The target is RNA 2',3'-cyclic phosphodiesterase from the Terrabacteria group.

Target sequence: MKRNHYFIAVPLTAEAKHAIARFAADAAPSLPFRTWVHEQDYHITLVFLGDVPPEKMGPLWEAVSAAASRYAPFSLALAGLGTFGERTAPRIFWQGVKAEKTLDALRRDVYEACLRLGFSLDRRPFAPHITIARKWRGAAPLQPEALRSLPAASAVFSVPEIVLYRTNMEQTPKYEAIASFPLLGARAGQSG

Starting minibinder sequence: MSEDEDYTEKEVELALDYVDFLIQQVAYEQGLGYDADDFDFEKVRKEAERRYKSGEFSEKFYKLFLKALEKARKEEEKLKEKRKKRKKR

A model of the two together, with the target as the first chain:
Amino acid sequence: MKRNHYFIAVPLTAEAKHAIARFAADAAPSLPFRTWVHEQDYHITLVFLGDVPPEKMGPLWEAVSAAASRYAPFSLALAGLGTFGERTAPRIFWQGVKAEKTLDALRRDVYEACLRLGFSLDRRPFAPHITIARKWRGAAPLQPEALRSLPAASAVFSVPEIVLYRTNMEQTPKYEAIASFPLLGARAGQSG
Amino acid sequence: MSEDEDYTEKEVELALDYVDFLIQQVAYEQGLGYDADDFDFEKVRKEAERRYKSGEFSEKFYKLFLKALEKARKEEEKLKEKRKKRKKR
């Protein structure tokens, strides 16, 4: 039986994806990473689930929908660049976002719901990021100033939903939206 | 790279991507996250074997995956050795 890998994530708007893709195209000649993420695959992972047994799909859907429905849509702003892994030969090059309390709370609720369903999850603190490229392949070490000299992507984008994605490694783009979970909470300050 | 078989550029790129992907999956399942320096390559190899036995990986791709995985393992060991030498003076 073929296993699919699933994760729950914040999707980006087309405009934010394009802003990141333009940055990536400008940066790639000077940053030899082996794999650059396709523009359509940019996202912010909330929870990586891996394999999802069929009997857990219904409960997963219900729990994630309930969590999402408690939050109003919010905005995120692109901010900062970073790496994960060995600093001089990183495994991940990423685009950051400005700290946002609703994102943190939403992620916590989704994470805890998935734990209660029995998934094995990353125990480290949430570090929201958008992966741009993977696996440094440069002959020379990555220099810290190389990242600081890059013209950063700039965008503010709305988050009206979170999405359950399935990964197909044999396609590009590789992430398929399986389900969407709208944020349905009441917006603060609306009166009338 | 020992080339007992002909591989297209796309096949090689897919194998390298798959190695990185499975390393990340195994790291997450162990609670290590993205910035872990100490990956369990044996668990990655076992996951690849499972995918081969299930028919998800062809025999040809499985052989290529194992070569790419061993290359990744050797690169990781070299990075660990450099870190230890810098700390020792």
């Amino acid at each position: 039986m073929k296993r699919n890998h699933y994760f729950i994530a914040v999707p980006l708007t087309a405009e934010a994806k394009h802003a990141i893709a333009r940055f990536a195209a400008d940066a790639a000649p000077s940053l030899p990473f082996r794999t650059w993420v396709h523009e359509q695959d940019y996202h912010i992972t909330l929870v990586f689930l891996g394999d999802v047994p069929p009997e857990k799909m219904g409960p997963l859907w219900e729990a994630v929908s309930a969590a999402a429905s408690r939050y109003a849509p919010f905005s995120l702003a692109l901010a900062g660049l970073g790496t994960f892994g060995e600093r001089t030969a990183p495994r991940i090059f990423w685009q950051g976002v400005k700290a946002e309390k609703t994102l943190d709370a939403l992620r916590r609720d989704v994470y805890e719901a998935c734990l209660r369903l029995g998934f094995s999850l990353d125990r480290r603190p949430f570090a929201p990021h958008i992966t741009i490229a993977r696996k440094w392949r440069g002959a020379a070490p990555l220099q810290p100033e190389a990242l600081r000299s890059l013209p950063a992507a700039s965008a503010v984008f709305s988050v009206p939903e979170i999405v359950l994605y399935r990964t197909n490694m044999e396609q590009t783009p590789k992430y398929e939206a399986i389900a969407s979970f709208p944020l349905l909470g009441a917006r603060a300050g609306q009166s009338g | 790279m020992s080339e007992d078989e002909d591989y297209t550029e796309k096949e090689v790129e897919l194998a390298l991507d798959y190695v990185d992907f499975l390393i990340q999956q195994v790291a997450y399942e162990q609670g290590l996250g993205y910035d872990a320096d100490d990956f369990d390559f044996e668990k990655v190899r076992k996951e690849a074997e499972r995918r081969y036995k299930s028919g998800e990986f062809s025999e040809k791709f499985y052989k290529l995956f194992l070569k790419a995985l061993e290359k990744a393992r050797k690169e990781e060991e070299k990075l660990k050795e450099k870190r230890k030498k810098r700390k020792k003076r």

All structures and binding outcomes here are computed predictions, not laboratory measurements.

## Design 1

What does Gln25Arg, in the binder's first helix, do to predicted binding?

Result: The replacement is computed to be about neutral, so the starting sequence remains the running best. Gln25 rests against target His5 and hydrogen-bonds to it. Arg25 instead lies against target Phe7 and Phe48 and hydrogen-bonds to Tyr175, apparently an even trade.

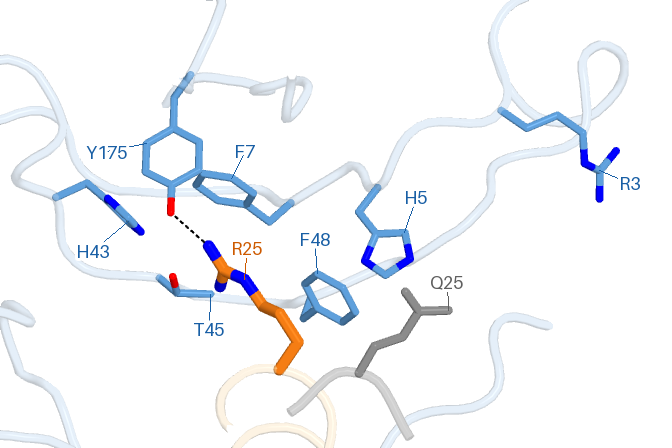
Gln25Arg, with the old side chain in gray, the new in orange, and target Arg3, His5, Phe7, His43, Thr45, Phe48 and Tyr175 in blue. Only one of the repeated predictions is pictured each time, with dashes for its possible hydrogen bonds; only those that persist from model to model count as bonds in the text.

## Design 2

How does Gln25Met fare at the same position?

Result: It is predicted to strengthen binding, and this design becomes the running best. Met25 gives up the hydrogen bond to target His5 but still touches that ring and also reaches Phe48. Arginine reaches Phe48 too, so the advantage may lie in spanning both rings with an uncharged, flexible side chain.

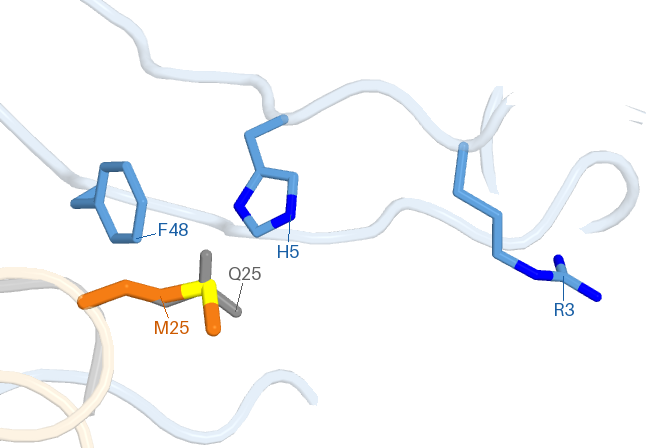
Gln25Met with target Arg3, His5 and Phe48.

## Design 3

What follows from combining Asp20Arg and Phe21Gln in the first helix with Tyr34Val in the loop after it?

Result: The design is expected to be a much weaker binder and is set aside. In the running best, Asp20 forms a salt bridge with target Arg34, Phe21 contacts target His5, Thr167 and Met169, and Tyr34 meets target Phe84 and Arg124. The variant cannot be placed reliably, so its contacts are unknown. Charge repulsion and the loss of aromatic surface are both plausible causes.

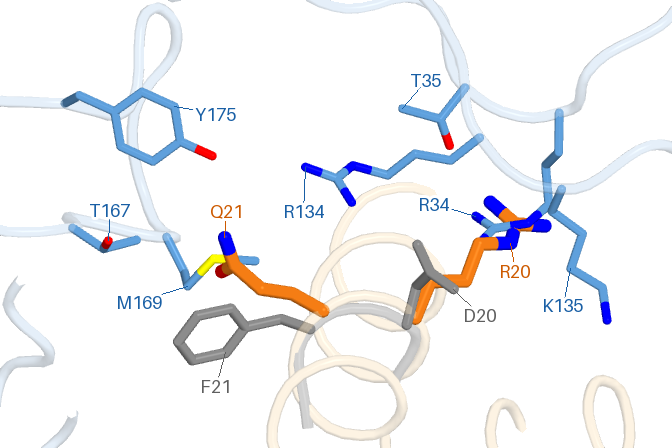
Phe21Gln and Asp20Arg overlaid on the earlier pose, with target residues including Arg34, Thr167 and Met169.

## Design 4

What happens with Leu16Tyr in the first helix and Glu56Trp in the loop after the second?

Result: The pair underperforms badly in silico and is dropped. Leu16's backbone hydrogen bond to target Arg34 gives way to packing by Tyr16. Glu56 touches target Lys2, whereas Trp56 spreads from Lys2 to His5 and hydrogen-bonds to the Arg3 backbone. Elsewhere, binder Asp17 and Asp35 lose salt bridges to target Arg34 and Arg124, respectively, which may outweigh the added surface.

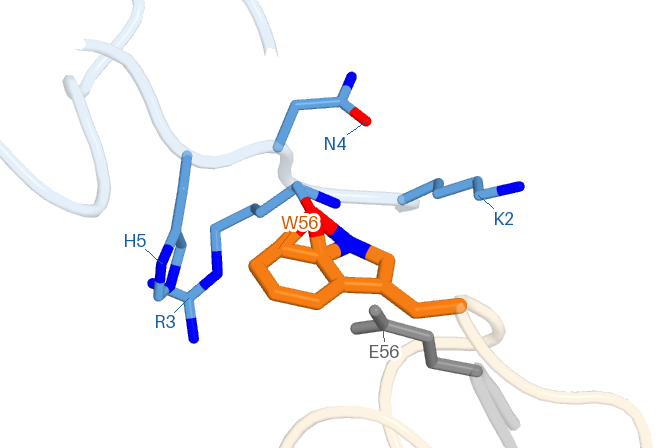
Glu56Trp with target Lys2, Arg3, Asn4 and His5.

## Design 5

How does the binder respond to Gly33Pro in the first loop, Arg51Tyr in the second helix and Glu81Lys in the third?

Result: The combination is computed to be favorable and is carried forward. Pro33 settles against target Arg124, which glycine only grazes. Tyr51 keeps arginine's hydrogen bond to target His5 and adds packing against His5 and Met169. Position 81 has no lasting contact either way. The binder shifts, bringing its Tyr18 into hydrogen bonds with the target backbone at Asn168 and Glu170. The new rings may improve the fit, but neither is tested alone.

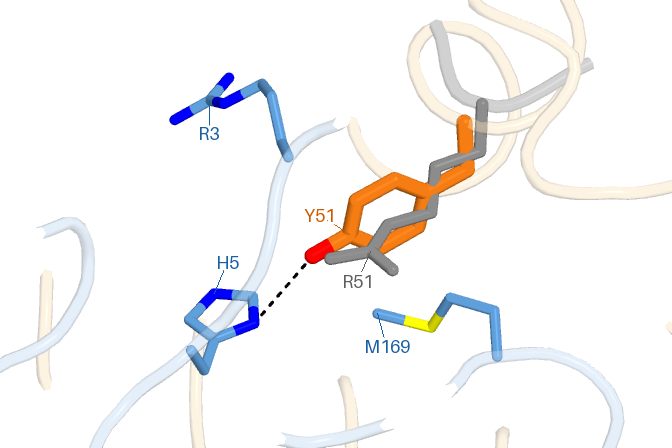
Arg51Tyr with target Arg3, His5 and Met169, the old binder overlaid on the new pose.

## Design 6

What is the effect of Gly31Ser in the first loop with Phe41Tyr in the second helix?

Result: This design outperforms the running best in silico and takes its place. Gly31 has no steady partner, but Ser31 hydrogen-bonds to target Asp122 and the Arg123 backbone and rests against Arg123. The pose moves, and binder Asp20 gains a salt bridge to target Arg91. Neither residue at position 41 holds a target contact, making serine the likelier, though unproven, contributor.

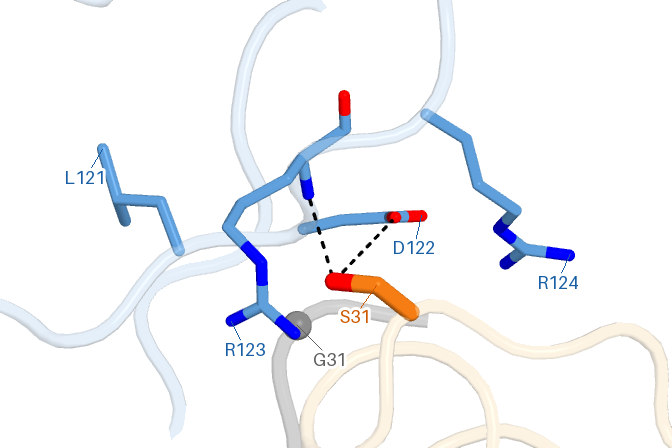
Gly31Ser with target Leu121 through Arg124, the old binder overlaid on the new pose.

## Design 7

What comes of Gln24Phe and Tyr28Phe in the first helix plus Glu75Leu in the third?

Result: Together they are predicted to weaken binding greatly, and none is kept. Position 24 trades a hydrogen bond with target Arg134 for packing against Phe48. Leu75 merely brushes target Lys135, with which glutamate forms a salt bridge. Phe28 preserves tyrosine's contacts with target Phe48 and Asp122. The cost may come from depriving basic target residues of polar partners.

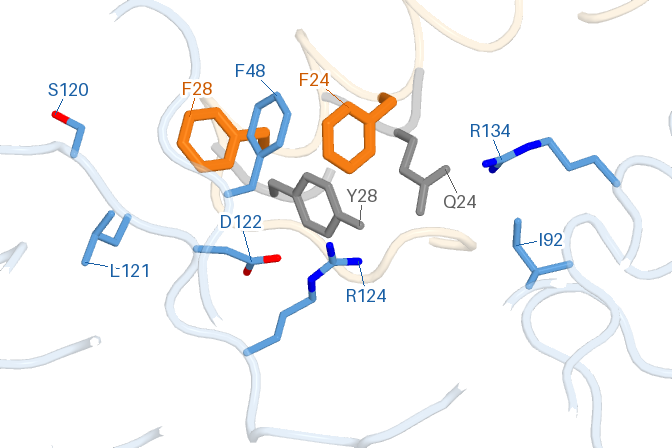
Tyr28Phe and Gln24Phe with target residues including Phe48, Asp122 and Arg134.

## Design 8

How does Ser31Asn, exchanging one polar loop residue for another, compare?

Result: It is computed to be strongly unfavorable, so serine stays. Asn31 loses serine's hydrogen bonds and only skims target Leu121, Asp122 and Arg123. The binder shifts, separating its Asp20 from target Arg91 and its Phe21 from target His5. The larger amide probably cannot fit where the short hydroxyl does.

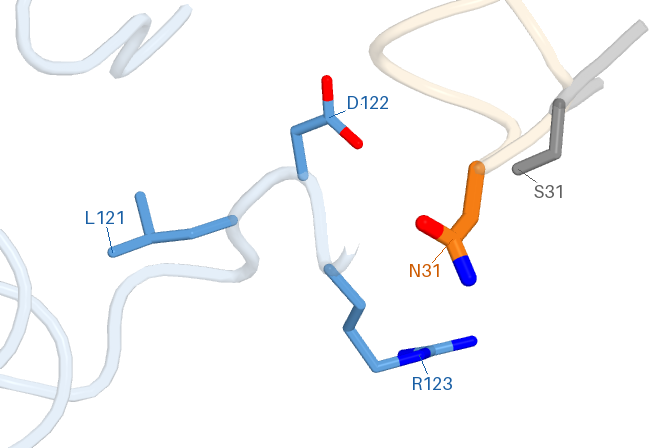
Ser31Asn with target Leu121, Asp122 and Arg123, the old binder overlaid on the new pose.

## Design 9

What does Leu32Phe do at the next loop position?

Result: A far weaker binder is expected, and leucine is retained. Leu32 hydrogen-bonds through its backbone to target Arg124, while Phe32 instead leans on target Phe84. The pose changes, and binder Tyr28 leaves target Phe48 and Asp122. Accommodating the ring seems to pull the neighboring interface out of place.

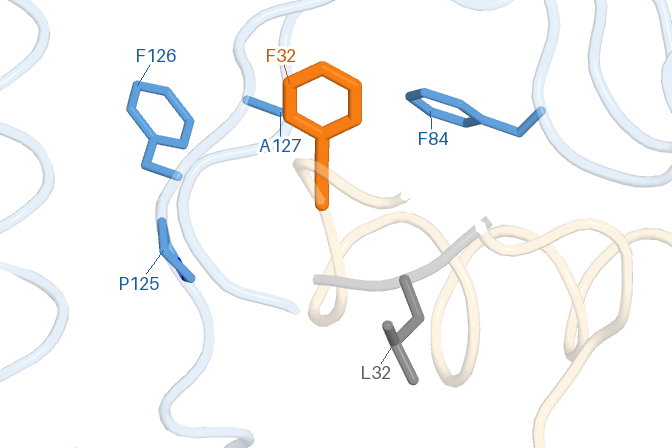
Leu32Phe with target Phe84, Pro125, Phe126 and Ala127, the old binder overlaid on the new pose.

## Design 10

How do Glu47Trp and Arg50Gln in the second helix fare alongside Ala72Tyr in the third?

Result: Predicted binding is essentially unchanged, and the running best stands. Glu47 grazes target Arg3 and His5, and Arg50 sits against the like-charged target Arg3; neither replacement holds a contact. Ala72 brushes target Arg91, whereas Tyr72 lies against Lys135. Relief of repulsion may be offset by losses, including binder Asp20's salt bridge to target Arg91.

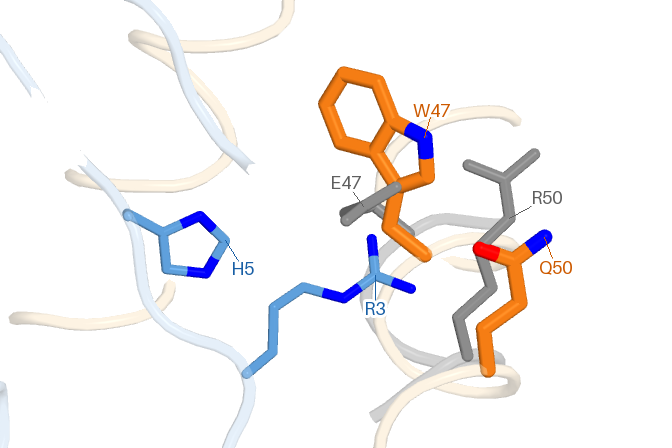
Arg50Gln and Glu47Trp with target Arg3 and His5.

## Design 11

What happens when Asp20Pro in the first helix accompanies Pro33Gln in the loop?

Result: The design underperforms by a wide margin in silico and is discarded. Asp20's salt bridges to target Arg34 and Arg91 disappear, and Pro20 sits against target Arg134 and Lys135 in a shifted pose. Position 33 has only glancing contact with target Arg124 before and after. Proline removes a charge and can distort a helix, so it is the likelier cause.

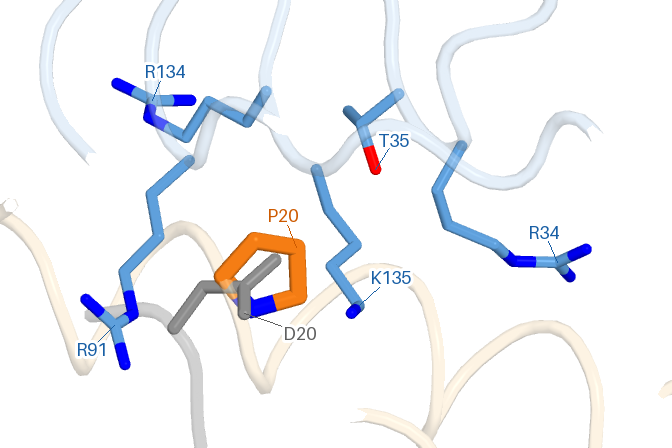
Asp20Pro with target Arg34, Thr35, Arg91, Arg134 and Lys135.

## Design 12

What does the charge reversal Arg50Glu do in the second helix?

Result: This design is expected to be a stronger binder and becomes the running best. Glu50 still lies against target Arg3, but a salt bridge replaces the pairing of like charges. The pose shifts, and binder Tyr18 regains hydrogen bonds to the target backbone at Asn168 and Glu170. Attraction may offer more than simply removing the charge, although the other replacements accompanying Gln50 in design 10 blur that comparison.

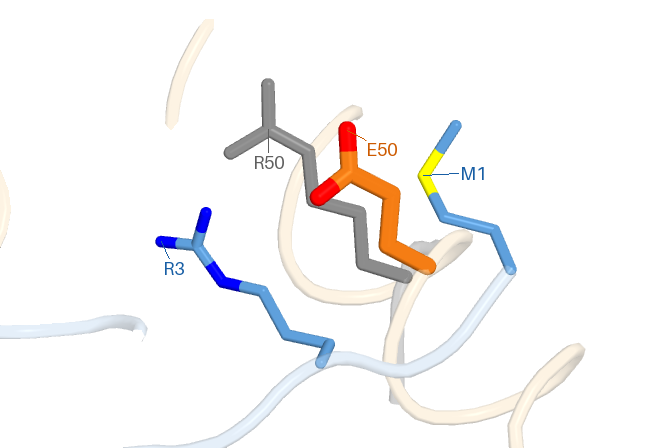
Arg50Glu with target Met1 and Arg3, the old binder overlaid on the new pose.

## Design 13

What follows from Gln24Lys in the first helix with Phe61Trp and Glu76Asp in the third?

Result: The set is computed to be highly unfavorable and is not adopted. Gln24 contacts target Ile92 and hydrogen-bonds to Arg134, while Lys24 hardly engages the target, perhaps repelled by that arginine. Trp61 keeps phenylalanine's contact with target Glu170, and Asp76 keeps the salt bridge to target Arg91 while adding Lys135. Binder Tyr18 also loses hydrogen bonds, so lysine may not be solely responsible.

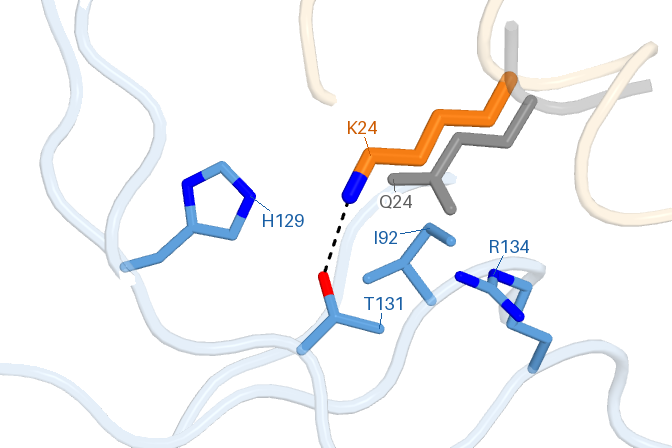
Gln24Lys with target Ile92, His129, Thr131 and Arg134.

## Design 14

How does Gln24Glu fare with the loop replacements Ala36Met and Glu56Lys?

Result: They are predicted to weaken binding sharply, leaving the running best in place. Glu24 forms a salt bridge with target Arg134 but loses glutamine's packing, and position 36 stays marginal near target Gly85. Glu56 pairs with target Arg166 and touches Met169; Lys56 instead pairs with target Glu170 and approaches the positive Lys2. The new salt bridges apparently cannot repay the losses, which include hydrogen bonds from binder Tyr18.

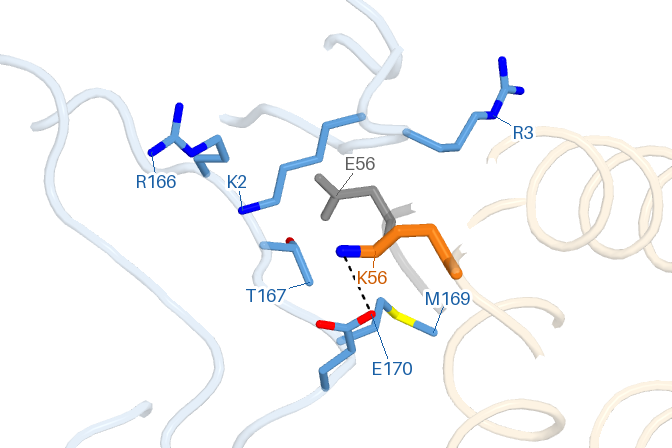
Glu56Lys with target residues including Lys2, Arg166, Met169 and Glu170.

## Design 15

What is the effect of Phe21Leu in the first helix with Leu32Met in the loop?

Result: The pair underperforms severely in silico and is not kept. Phe21 nestles among target His5, Arg134, Thr167, Lys174 and Tyr175, whereas Leu21 reaches only Met169. Binder Tyr18 also loses its hydrogen bonds to the target backbone. Met32 preserves the backbone hydrogen bond to target Arg124, which suggests that the missing ring is the main cost.

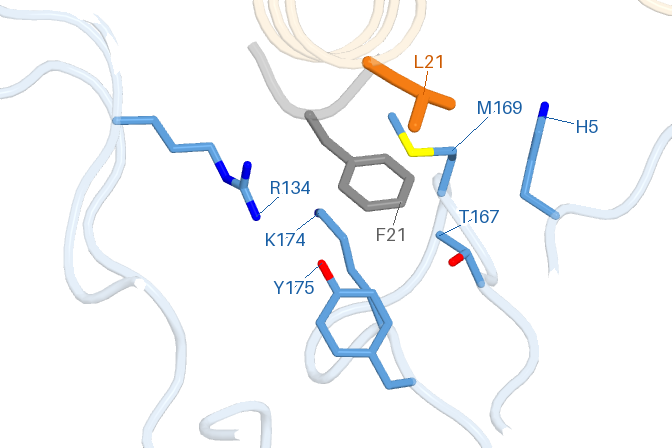
Phe21Leu with target His5, Arg134, Thr167, Met169, Lys174 and Tyr175.

## What the predictions favor

Design 12 is the overall best and is expected to be a much stronger binder than the start, with a confidently predicted interface. It carries Gln25Met, Gly31Ser, Gly33Pro, Phe41Tyr, Arg50Glu, Arg51Tyr and Glu81Lys.

Final sequence: MSEDEDYTEKEVELALDYVDFLIQMVAYEQSLPYDADDFDYEKVRKEAEEYYKSGEFSEKFYKLFLKALEKARKEEEKLKKKRKKRKKR

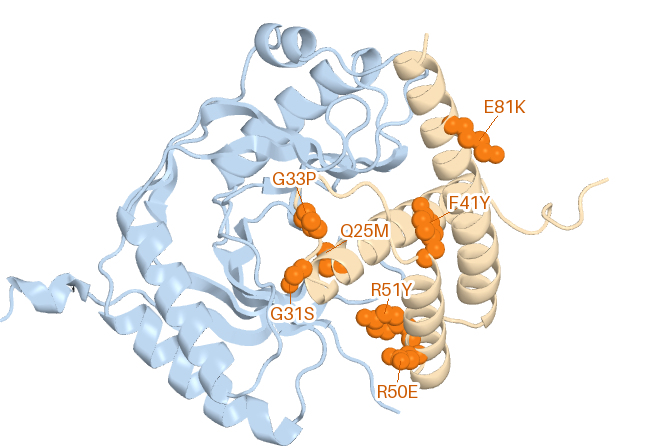
The final complex, with the target in pale blue, the binder in pale orange and side chains that differ from the start as orange spheres.

The binder's first helix and following loop carry much of the interface. Single replacements give the clearest preferences: flexible, nonpolar methionine at 25 against target His5 and Phe48, small serine at 31 beside the target's Arg123 backbone, leucine over phenylalanine at 32, and glutamate at 50 facing target Arg3.

Less directly, the predictions favor aromatic residues at binder positions 18, 21, 34 and 51, glutamine at 24 against target Arg134, and acidic residues at 20, 56, 75 and 76 opposite the target's basic side chains. They disfavor extra bulk at 31 and combinations that put proline or arginine at 20, remove the ring at 21, or replace Gln24 or Glu56. A new contact is not enough by itself, since larger side chains and extra salt bridges often come at the expense of existing interactions.